Changing a minibinder against a bacterial ABM domain-containing protein

Target sequence: MIVVVSQAWTKPGEEHAAAYVALSAEFGACFRDHPGYRGRRLVRGVEDRTHFTHLRYFDSVADYEECTQHPDYQDHLVAMYEHLQPYESYPREFLEVVLDEEGYQG

Starting binder sequence: SKLEKELRELIEEMKKLIDEIEPNQEVSPESMETFQKLIKAYRKYVKEVKEMEENGSPPSKEAKKLVKKARKTMKKLRKLIEEMNNR

Predicted starting complex, target first:
Amino acid sequence: MIVVVSQAWTKPGEEHAAAYVALSAEFGACFRDHPGYRGRRLVRGVEDRTHFTHLRYFDSVADYEECTQHPDYQDHLVAMYEHLQPYESYPREFLEVVLDEEGYQG
Amino acid sequence: SKLEKELRELIEEMKKLIDEIEPNQEVSPESMETFQKLIKAYRKYVKEVKEMEENGSPPSKEAKKLVKKARKTMKKLRKLIEEMNNR
Repeated sequence: MIVVVSQAWTKPGEEHAAAYVALSAEFGACFRDHPGYRGRRLVRGVEDRTHFTHLRYFDSVADYEECTQHPDYQDHLVAMYEHLQPYESYPREFLEVVLDEEGYQG
Repeated sequence: SKLEKELRELIEEMKKLIDEIEPNQEVSPESMETFQKLIKAYRKYVKEVKEMEENGSPPSKEAKKLVKKARKTMKKLRKLIEEMNNR
């Protein structure tokens, strides 16, 4: 299982952060039905409220790449750019999950 | 049609921005601001075409062709900007 890690910084203000979260929720349609998709988390900086990290889990990098071919993938990506700060960029990372423990379950 | 004219103008503006960025290997704040304006227009026109298809007033064959071209050009522009900023 791999995780694809990407980072983004929204423009200041809750309206941009909220829009980014809502658009990211819609983006899930590109992954949800793919047999190699295993889920995702979108997390927000506790101190830097503009900072978001997106963790997407797949069986393989090839499964991720197939999801990027979804016909709506591009439209979802570009929609989120409206709410991002002018270009801060960290490279997307492709990481292997080497320890997978279940977190707290309420 | 008005939609077809707007789509052609959008495509032309995206190509101009690509031509500005590619040789300089750099995205200025002004270029980034232009990119965000083009995204807003792109989303509006793509949504308009989608609504026409859904409401039983299908877009012309030319408008469908132009939307496809706009998506391809926007994909190229987005990838170029990401490459310049190490995304």

Every structure and binding outcome here is a computed prediction, and none has been measured.

1. Q: What does Gln36Asn/Glu82Asp do to the starting binder? A: This mutant is predicted to bind more weakly. The changes shorten polar side chains in the binder's second and third helices. Neither sequence settles reliably on the target, so contacts cannot explain the result. The starting binder remains the parent sequence.

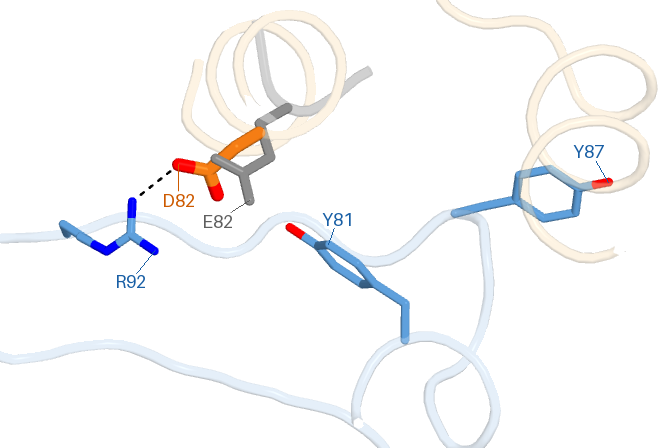
Glu82Asp is shown with target Tyr81, Tyr87 and Arg92, with the old side chain gray, the new one orange and target residues blue. Each close-up shows one of several predicted models, with close polar atoms joined by dashes; the description keeps to bonds found in a majority of the models.

2. Q: How does Glu82Leu fare? A: It too is predicted to bind more weakly, and is dropped. A hydrophobic side chain replaces the acid, but there is still no dependable placement from which to read a cause.

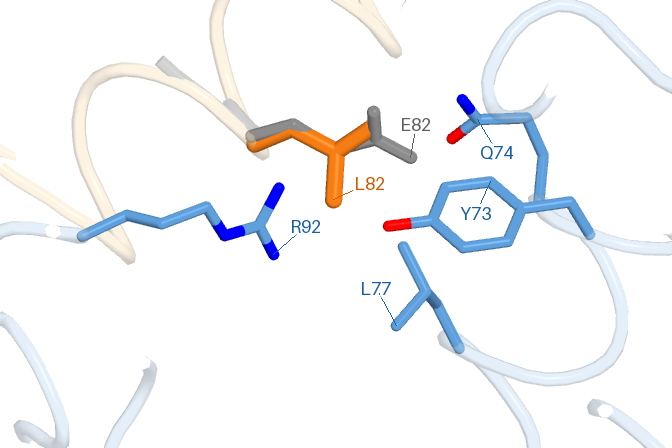
Glu82Leu is shown with target Tyr73, Gln74, Leu77 and Arg92, the old binder overlaid on the new pose.

3. Q: What happens with Met32Phe? A: The mutant is predicted to bind far more tightly and becomes the parent sequence. The binder now takes a defined position, with Phe32 of its second helix resting against target Tyr81, Leu84, Gln85 and Pro86. A rigid aromatic ring probably fits this largely nonpolar patch better than flexible methionine, anchoring the helix.

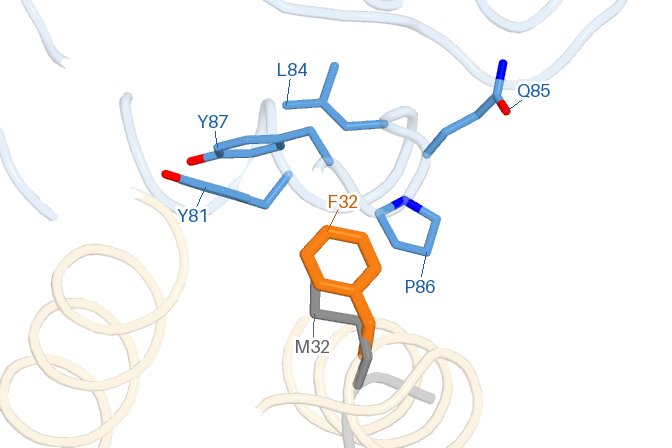
Met32Phe is shown with target Tyr81, Leu84, Gln85, Pro86 and Tyr87.

4. Q: What about Gln36Trp, one helical turn along? A: Far weaker binding is predicted, and the change is rejected. Binder Gln36 hydrogen-bonds to target Lys11 and the backbone of Tyr81 and Leu84, and lies against target Glu82. With tryptophan, the binder's placement becomes uncertain. The large ring probably crowds the site and cannot reproduce the amide's bonds.

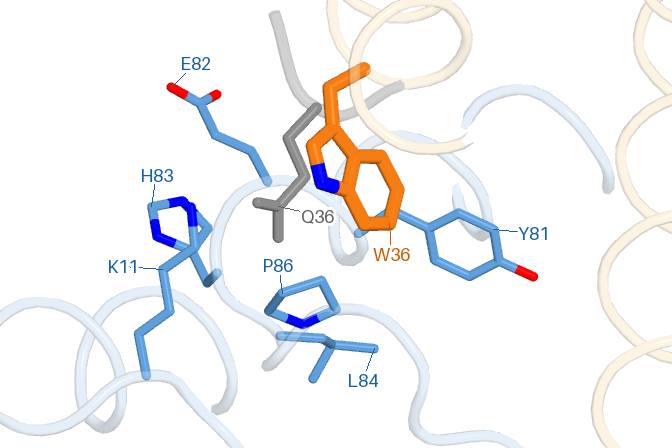
Gln36Trp is shown with target Lys11, Tyr81, Glu82, Leu84 and Pro86.

5. Q: What follows from Arg71Glu/Arg78His in the third helix? A: The mutant is predicted to bind far more weakly, so the parent sequence stays. Binder Arg71 forms a salt bridge with target Asp75 and a backbone hydrogen bond to Gln74, while binder Arg78 lies across target Leu77, Val78 and Tyr81. The mutant has no reliable docking position. An acid facing Asp75 would plausibly be repelled, though either change could be responsible.

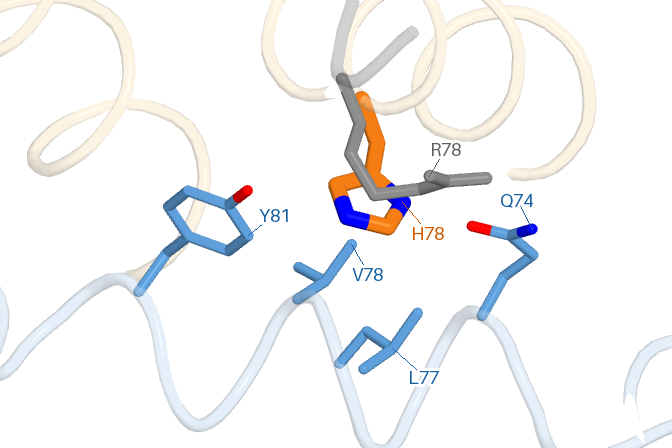
Arg78His is shown with target Gln74, Leu77, Val78 and Tyr81.

6. Q: And Arg43Lys/Arg71Val/Arg78Gln? A: Again the prediction is far weaker binding, and nothing is kept. Binder Arg43, in the second helix, touches target Ala79 and pairs with target Glu82. Lysine keeps that charge, but Val71 cannot form a salt bridge with target Asp75, and Gln78 brings a polar amide to a nonpolar surface. Any of these could explain why the placement becomes doubtful.

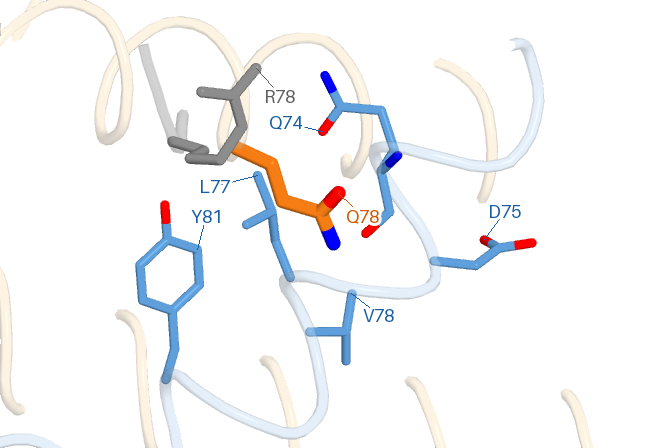
Arg78Gln is shown with target Gln74, Asp75, Leu77, Val78 and Tyr81.

7. Q: How does Phe32Trp/Lys75His compare? A: It is predicted to bind more tightly, and both changes enter the parent sequence. Binder Trp32 covers the same patch as phenylalanine and adds a hydrogen bond to the backbone of target Leu84. In the third helix, His75 keeps lysine's contact with target Gln74 and gains a hydrogen bond to Asp75. Binder Ile39 and Tyr42 also pick up contacts with target Glu82 and Val78 respectively. The new bonds may help, but neither change can be credited alone.

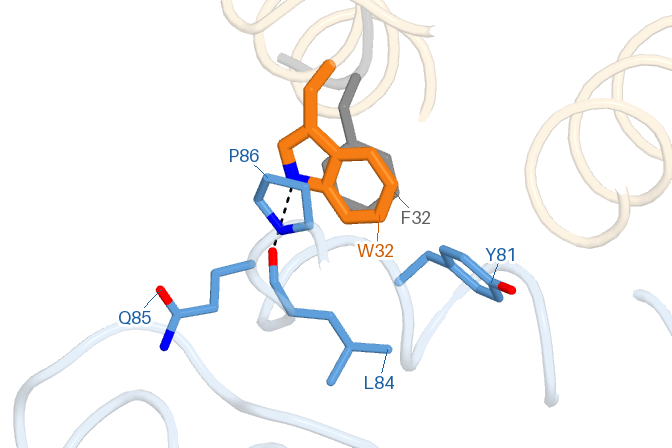
Phe32Trp is shown with target Tyr81, Leu84, Gln85 and Pro86.

8. Q: What is the effect of Arg78Val? A: Predicted binding is about the same, and the parent sequence is retained. Valine gives up arginine's hydrogen bond to target Gln74 but still meets target Leu77, Val78 and Tyr81, while other contacts come and go. This suggests that nonpolar contact matters more here than positive charge.

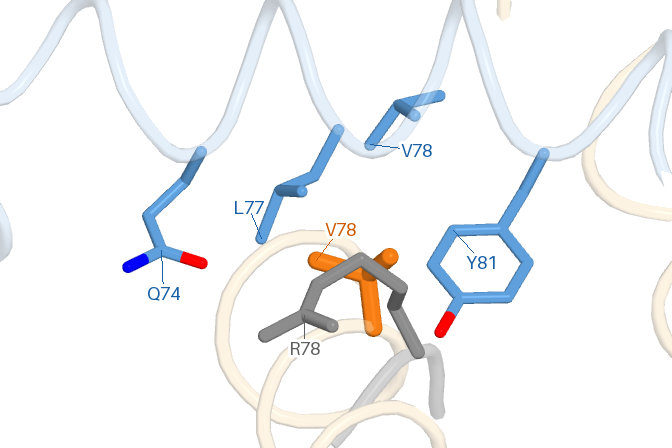
Arg78Val is shown with target Gln74, Leu77, Val78 and Tyr81.

9. Q: What comes of Lys79Glu/Glu82Asp, both in the third helix? A: This mutant is predicted to bind more weakly and is set aside. Binder Glu79 hydrogen-bonds to target Gln74, which lysine only grazes. Binder Asp82 gains a hydrogen bond to target Tyr81 but loses glutamate's salt bridge with Arg92. That lost charge pair may outweigh the new bonds.

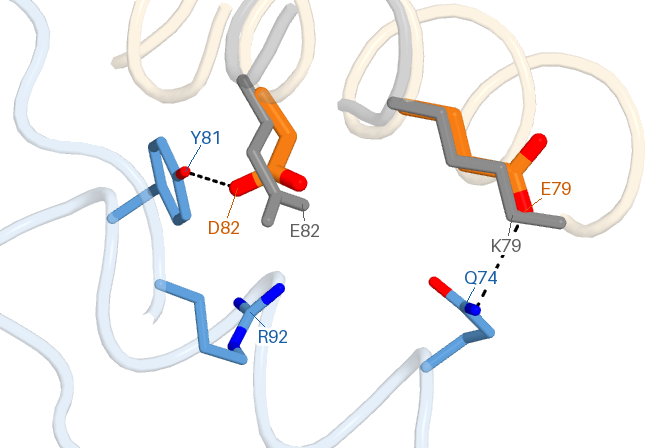
Lys79Glu/Glu82Asp is shown with target Gln74, Tyr81 and Arg92.

10. Q: Where does Trp32Phe/Asn85Met leave the binder? A: Binding is predicted to be essentially unchanged, and the mutant is not adopted. Binder Phe32 keeps the ring contacts without the hydrogen bond to target Leu84. At the end of the third helix, Asn85 touches target Tyr87 and bonds backbone to backbone with Ser89; methionine loses that bond but spreads over Tyr81, Tyr87 and Glu88. Gains and losses may cancel.

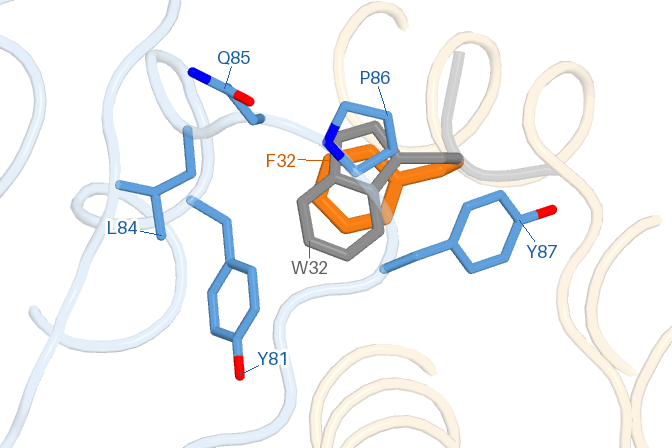
Trp32Phe is shown with target Tyr81, Leu84, Gln85, Pro86 and Tyr87.

11. Q: What does Tyr45Phe/Asn85Gln do? A: Weaker binding is predicted, so the parent sequence stands. Binder position 45, in the second helix, makes no lasting contact with the target in either form. Binder Gln85 keeps the backbone bond to target Ser89 but leaves Tyr87. Losing that ring contact may be the cost, although an indirect effect of Phe45 is possible.

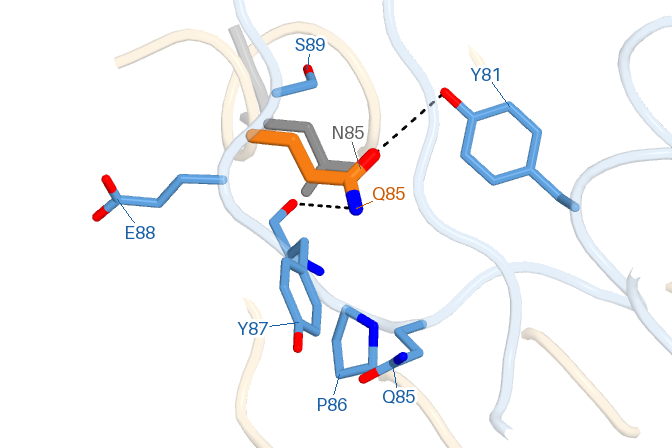
Asn85Gln is shown with target Tyr81, Tyr87, Glu88 and Ser89.

12. Q: What happens with Glu82Asp alone? A: The mutant is predicted to bind more weakly and is discarded. The binder again trades its salt bridge with target Arg92 for a hydrogen bond to Tyr81. This change is thus enough to account for the direction of mutant 9, probably because the shorter acid is less well placed to engage Arg92.

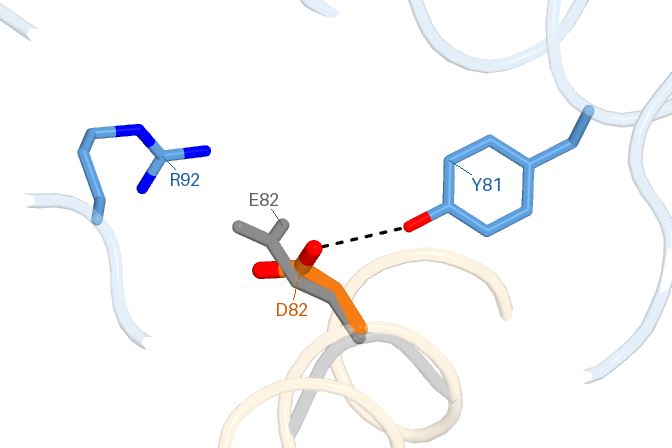
Glu82Asp is shown with target Tyr81 and Arg92.

13. Q: How does His75Thr/Glu82Gln/Arg87Leu fare? A: It is predicted to bind far more weakly, and none of it carries forward. Binder Thr75 still touches target Gln74 but loses the hydrogen bond to Asp75. Neutral Gln82 forfeits the salt bridge, only brushing target Tyr81, Ser89 and Arg92. The binder's terminal residue 87 makes scant contact either way, so the lost polar interactions are the likelier causes.

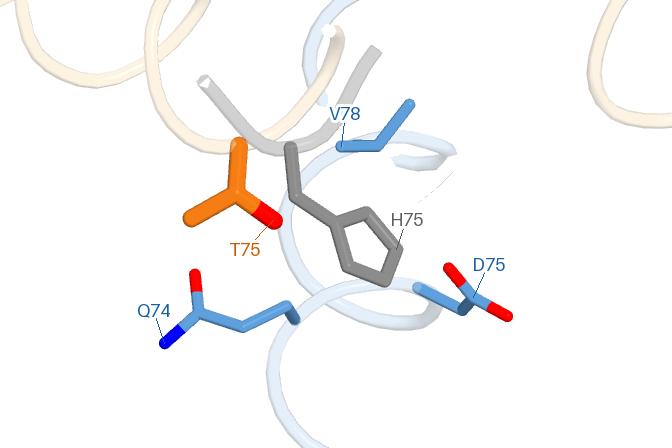
His75Thr is shown with target Gln74, Asp75 and Val78.

14. Q: What about Trp32Phe/Arg78Val/Lys79Glu? A: Tighter binding is predicted, and this becomes the parent sequence. Binder Phe32 holds its patch without tryptophan's hydrogen bond. Binder Val78 loses arginine's bond to target Gln74 but nestles against target Gln74, Leu77, Val78 and Tyr81, while position 79 still only grazes Gln74. Binder Glu82 now touches target Leu77 and Tyr81 and hydrogen-bonds to the latter, although binder Gln36 loses its contacts with target Lys11 and Glu82. The third helix may sit more snugly, but Arg78Val alone is neutral in mutant 8, so the gain can only be assigned to the combination.

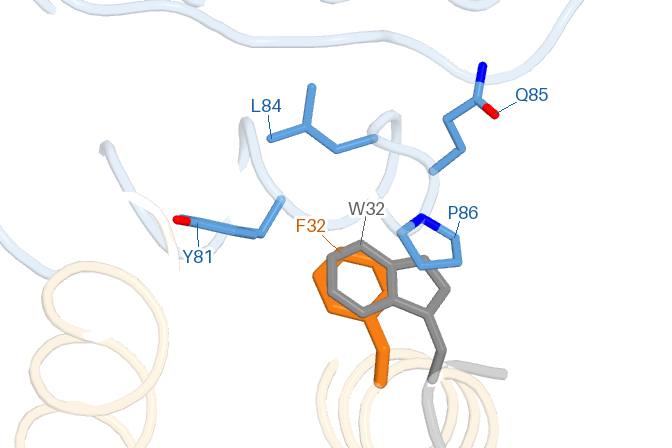
Trp32Phe is shown with target Tyr81, Leu84, Gln85 and Pro86.

15. Q: What is the result of Pro29Thr? A: The mutant is predicted to bind about as tightly as the parent sequence, which stays. Near the start of the binder's second helix, threonine leans on target Pro86, which proline only skims. This contact at the rim apparently adds little.

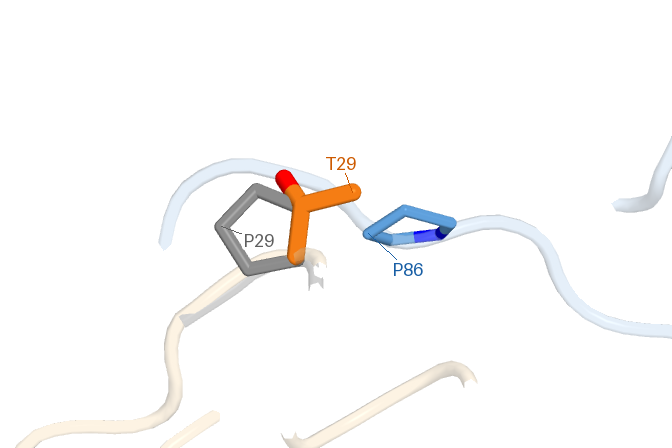
Pro29Thr is shown with target Pro86.

16. Q: What follows from Phe32Glu/Glu79Leu/Asn86Thr? A: Predicted binding is far weaker, and the mutant is rejected. It no longer docks convincingly. Binder Glu32 puts a charge where the ring meets target Tyr81, Leu84, Gln85 and Pro86, a likely cause given mutant 3. However, Asn86 in the binder's tail, which lies against target Arg92 and bonds with its backbone, is also replaced. Binder Glu79 has little contact to lose.

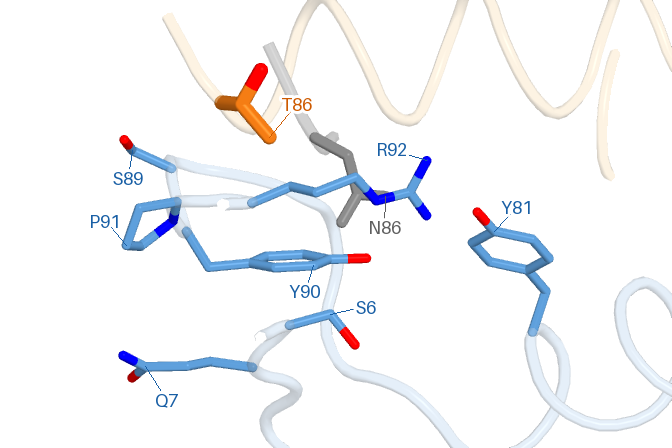
Asn86Thr is shown with target Ser89, Tyr90, Pro91 and Arg92.

17. Q: And Phe35Met/Glu79Ser/Glu82Leu? A: This mutant is predicted to bind far more weakly and is dropped. In the binder's second helix, Met35 meets target Tyr81 as phenylalanine does, while Ser79 remains marginal. Binder Leu82 loses both the hydrogen bond to Tyr81 and the salt bridge with Arg92, and binder Ile81 also leaves Tyr81. Removing the acid is the most evident suspect, though it is not isolated here.

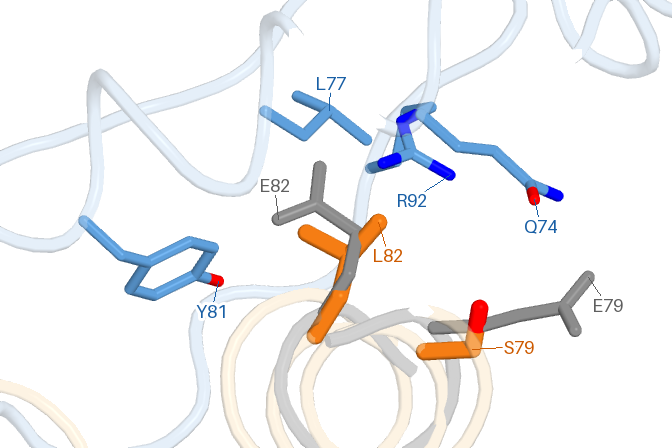
Glu79Ser/Glu82Leu is shown with target Gln74, Leu77, Tyr81 and Arg92.

18. Q: How does Ile39Leu/Glu82Asp compare? A: Weaker binding is predicted, leaving the parent sequence in place. Binder Leu39, in the second helix, touches target Val78, Tyr81 and Glu82 just as isoleucine does. This time Asp82 keeps all of glutamate's partners, including target Arg92. The contacts do not explain the decline, although aspartate may make the same interactions with poorer geometry.

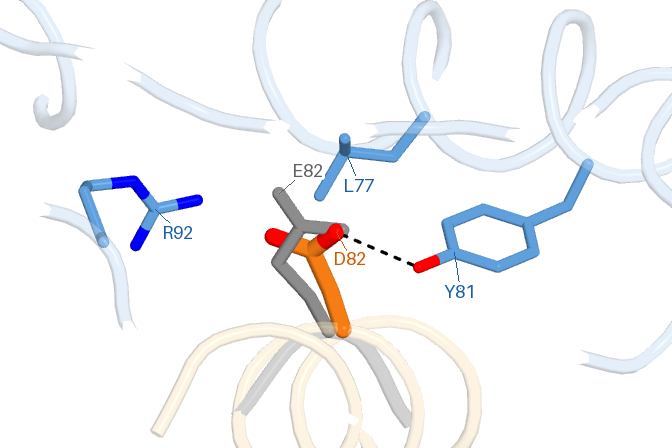
Glu82Asp is shown with target Leu77, Tyr81 and Arg92.

19. Q: What does Lys40Arg/Arg43Asn/Glu82Val do? A: It is predicted to bind far more weakly and is not kept. Binder Arg40 gains fuller contact with target Glu82 but brings its positive charge close to target Lys11. Binder Asn43 loses arginine's salt bridge with target Glu82. Binder Val82 still touches target Leu77 and Tyr81, without the hydrogen bond or the salt bridge to Arg92. Lost attraction and added repulsion probably combine.

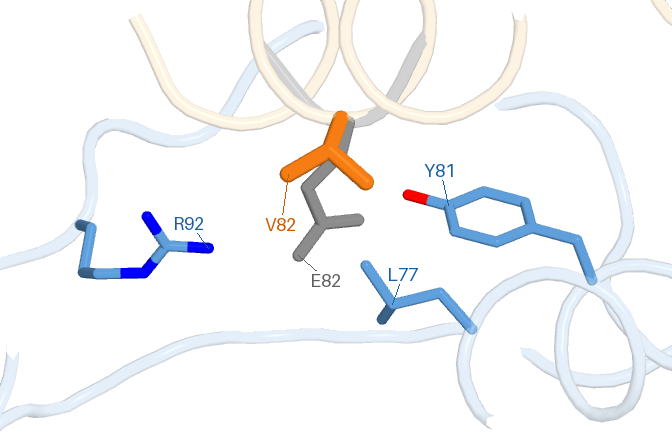
Glu82Val is shown with target Leu77, Tyr81 and Arg92.

The best design is mutant 14, which differs from the start by Met32Phe/Lys75His/Arg78Val/Lys79Glu. It is predicted to bind far more tightly than the starting binder, with a confidently modelled interface.

Final binder sequence: SKLEKELRELIEEMKKLIDEIEPNQEVSPESFETFQKLIKAYRKYVKEVKEMEENGSPPSKEAKKLVKKARKTMHKLVELIEEMNNR

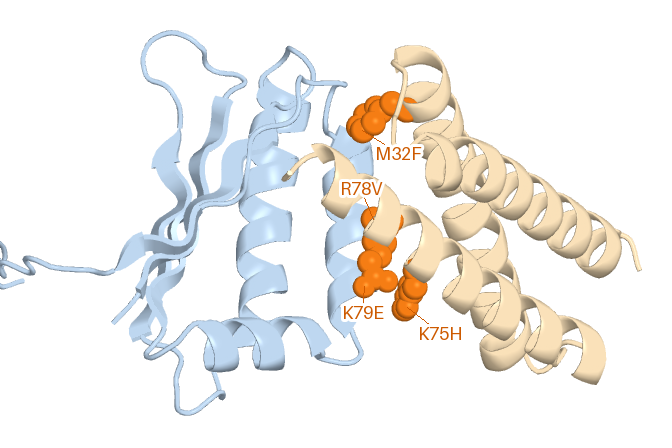
The final complex is shown with the target pale blue, the binder pale orange and the side chains that differ from the start as orange spheres.

The predictions favor a binder that surrounds target Tyr81 with nonpolar side chains. An aromatic ring at binder position 32, phenylalanine or tryptophan, has the clearest support. Binder Phe35, Ile39, Val78 and Ile81 complete the cover, and Gln36 hydrogen-bonds to the target's backbone.

Around this core, the favored designs match the target's charges: binder Arg43 with target Glu82, Arg71 with target Asp72 and Asp75, and Glu82 with target Arg92. Binder His75 hydrogen-bonds to target Asp75, and residues 84 to 87 use their backbone to hold target Ser89, Tyr90 and Arg92.

The predictions argue against tryptophan at binder position 36 and against shortening or neutralizing binder Glu82, since every mutant replacing it fares worse. Less certainly, because other changes accompany them, they disfavor an acid at position 32, the loss of arginine at 43 or 71, and extra positive charge near target Lys11.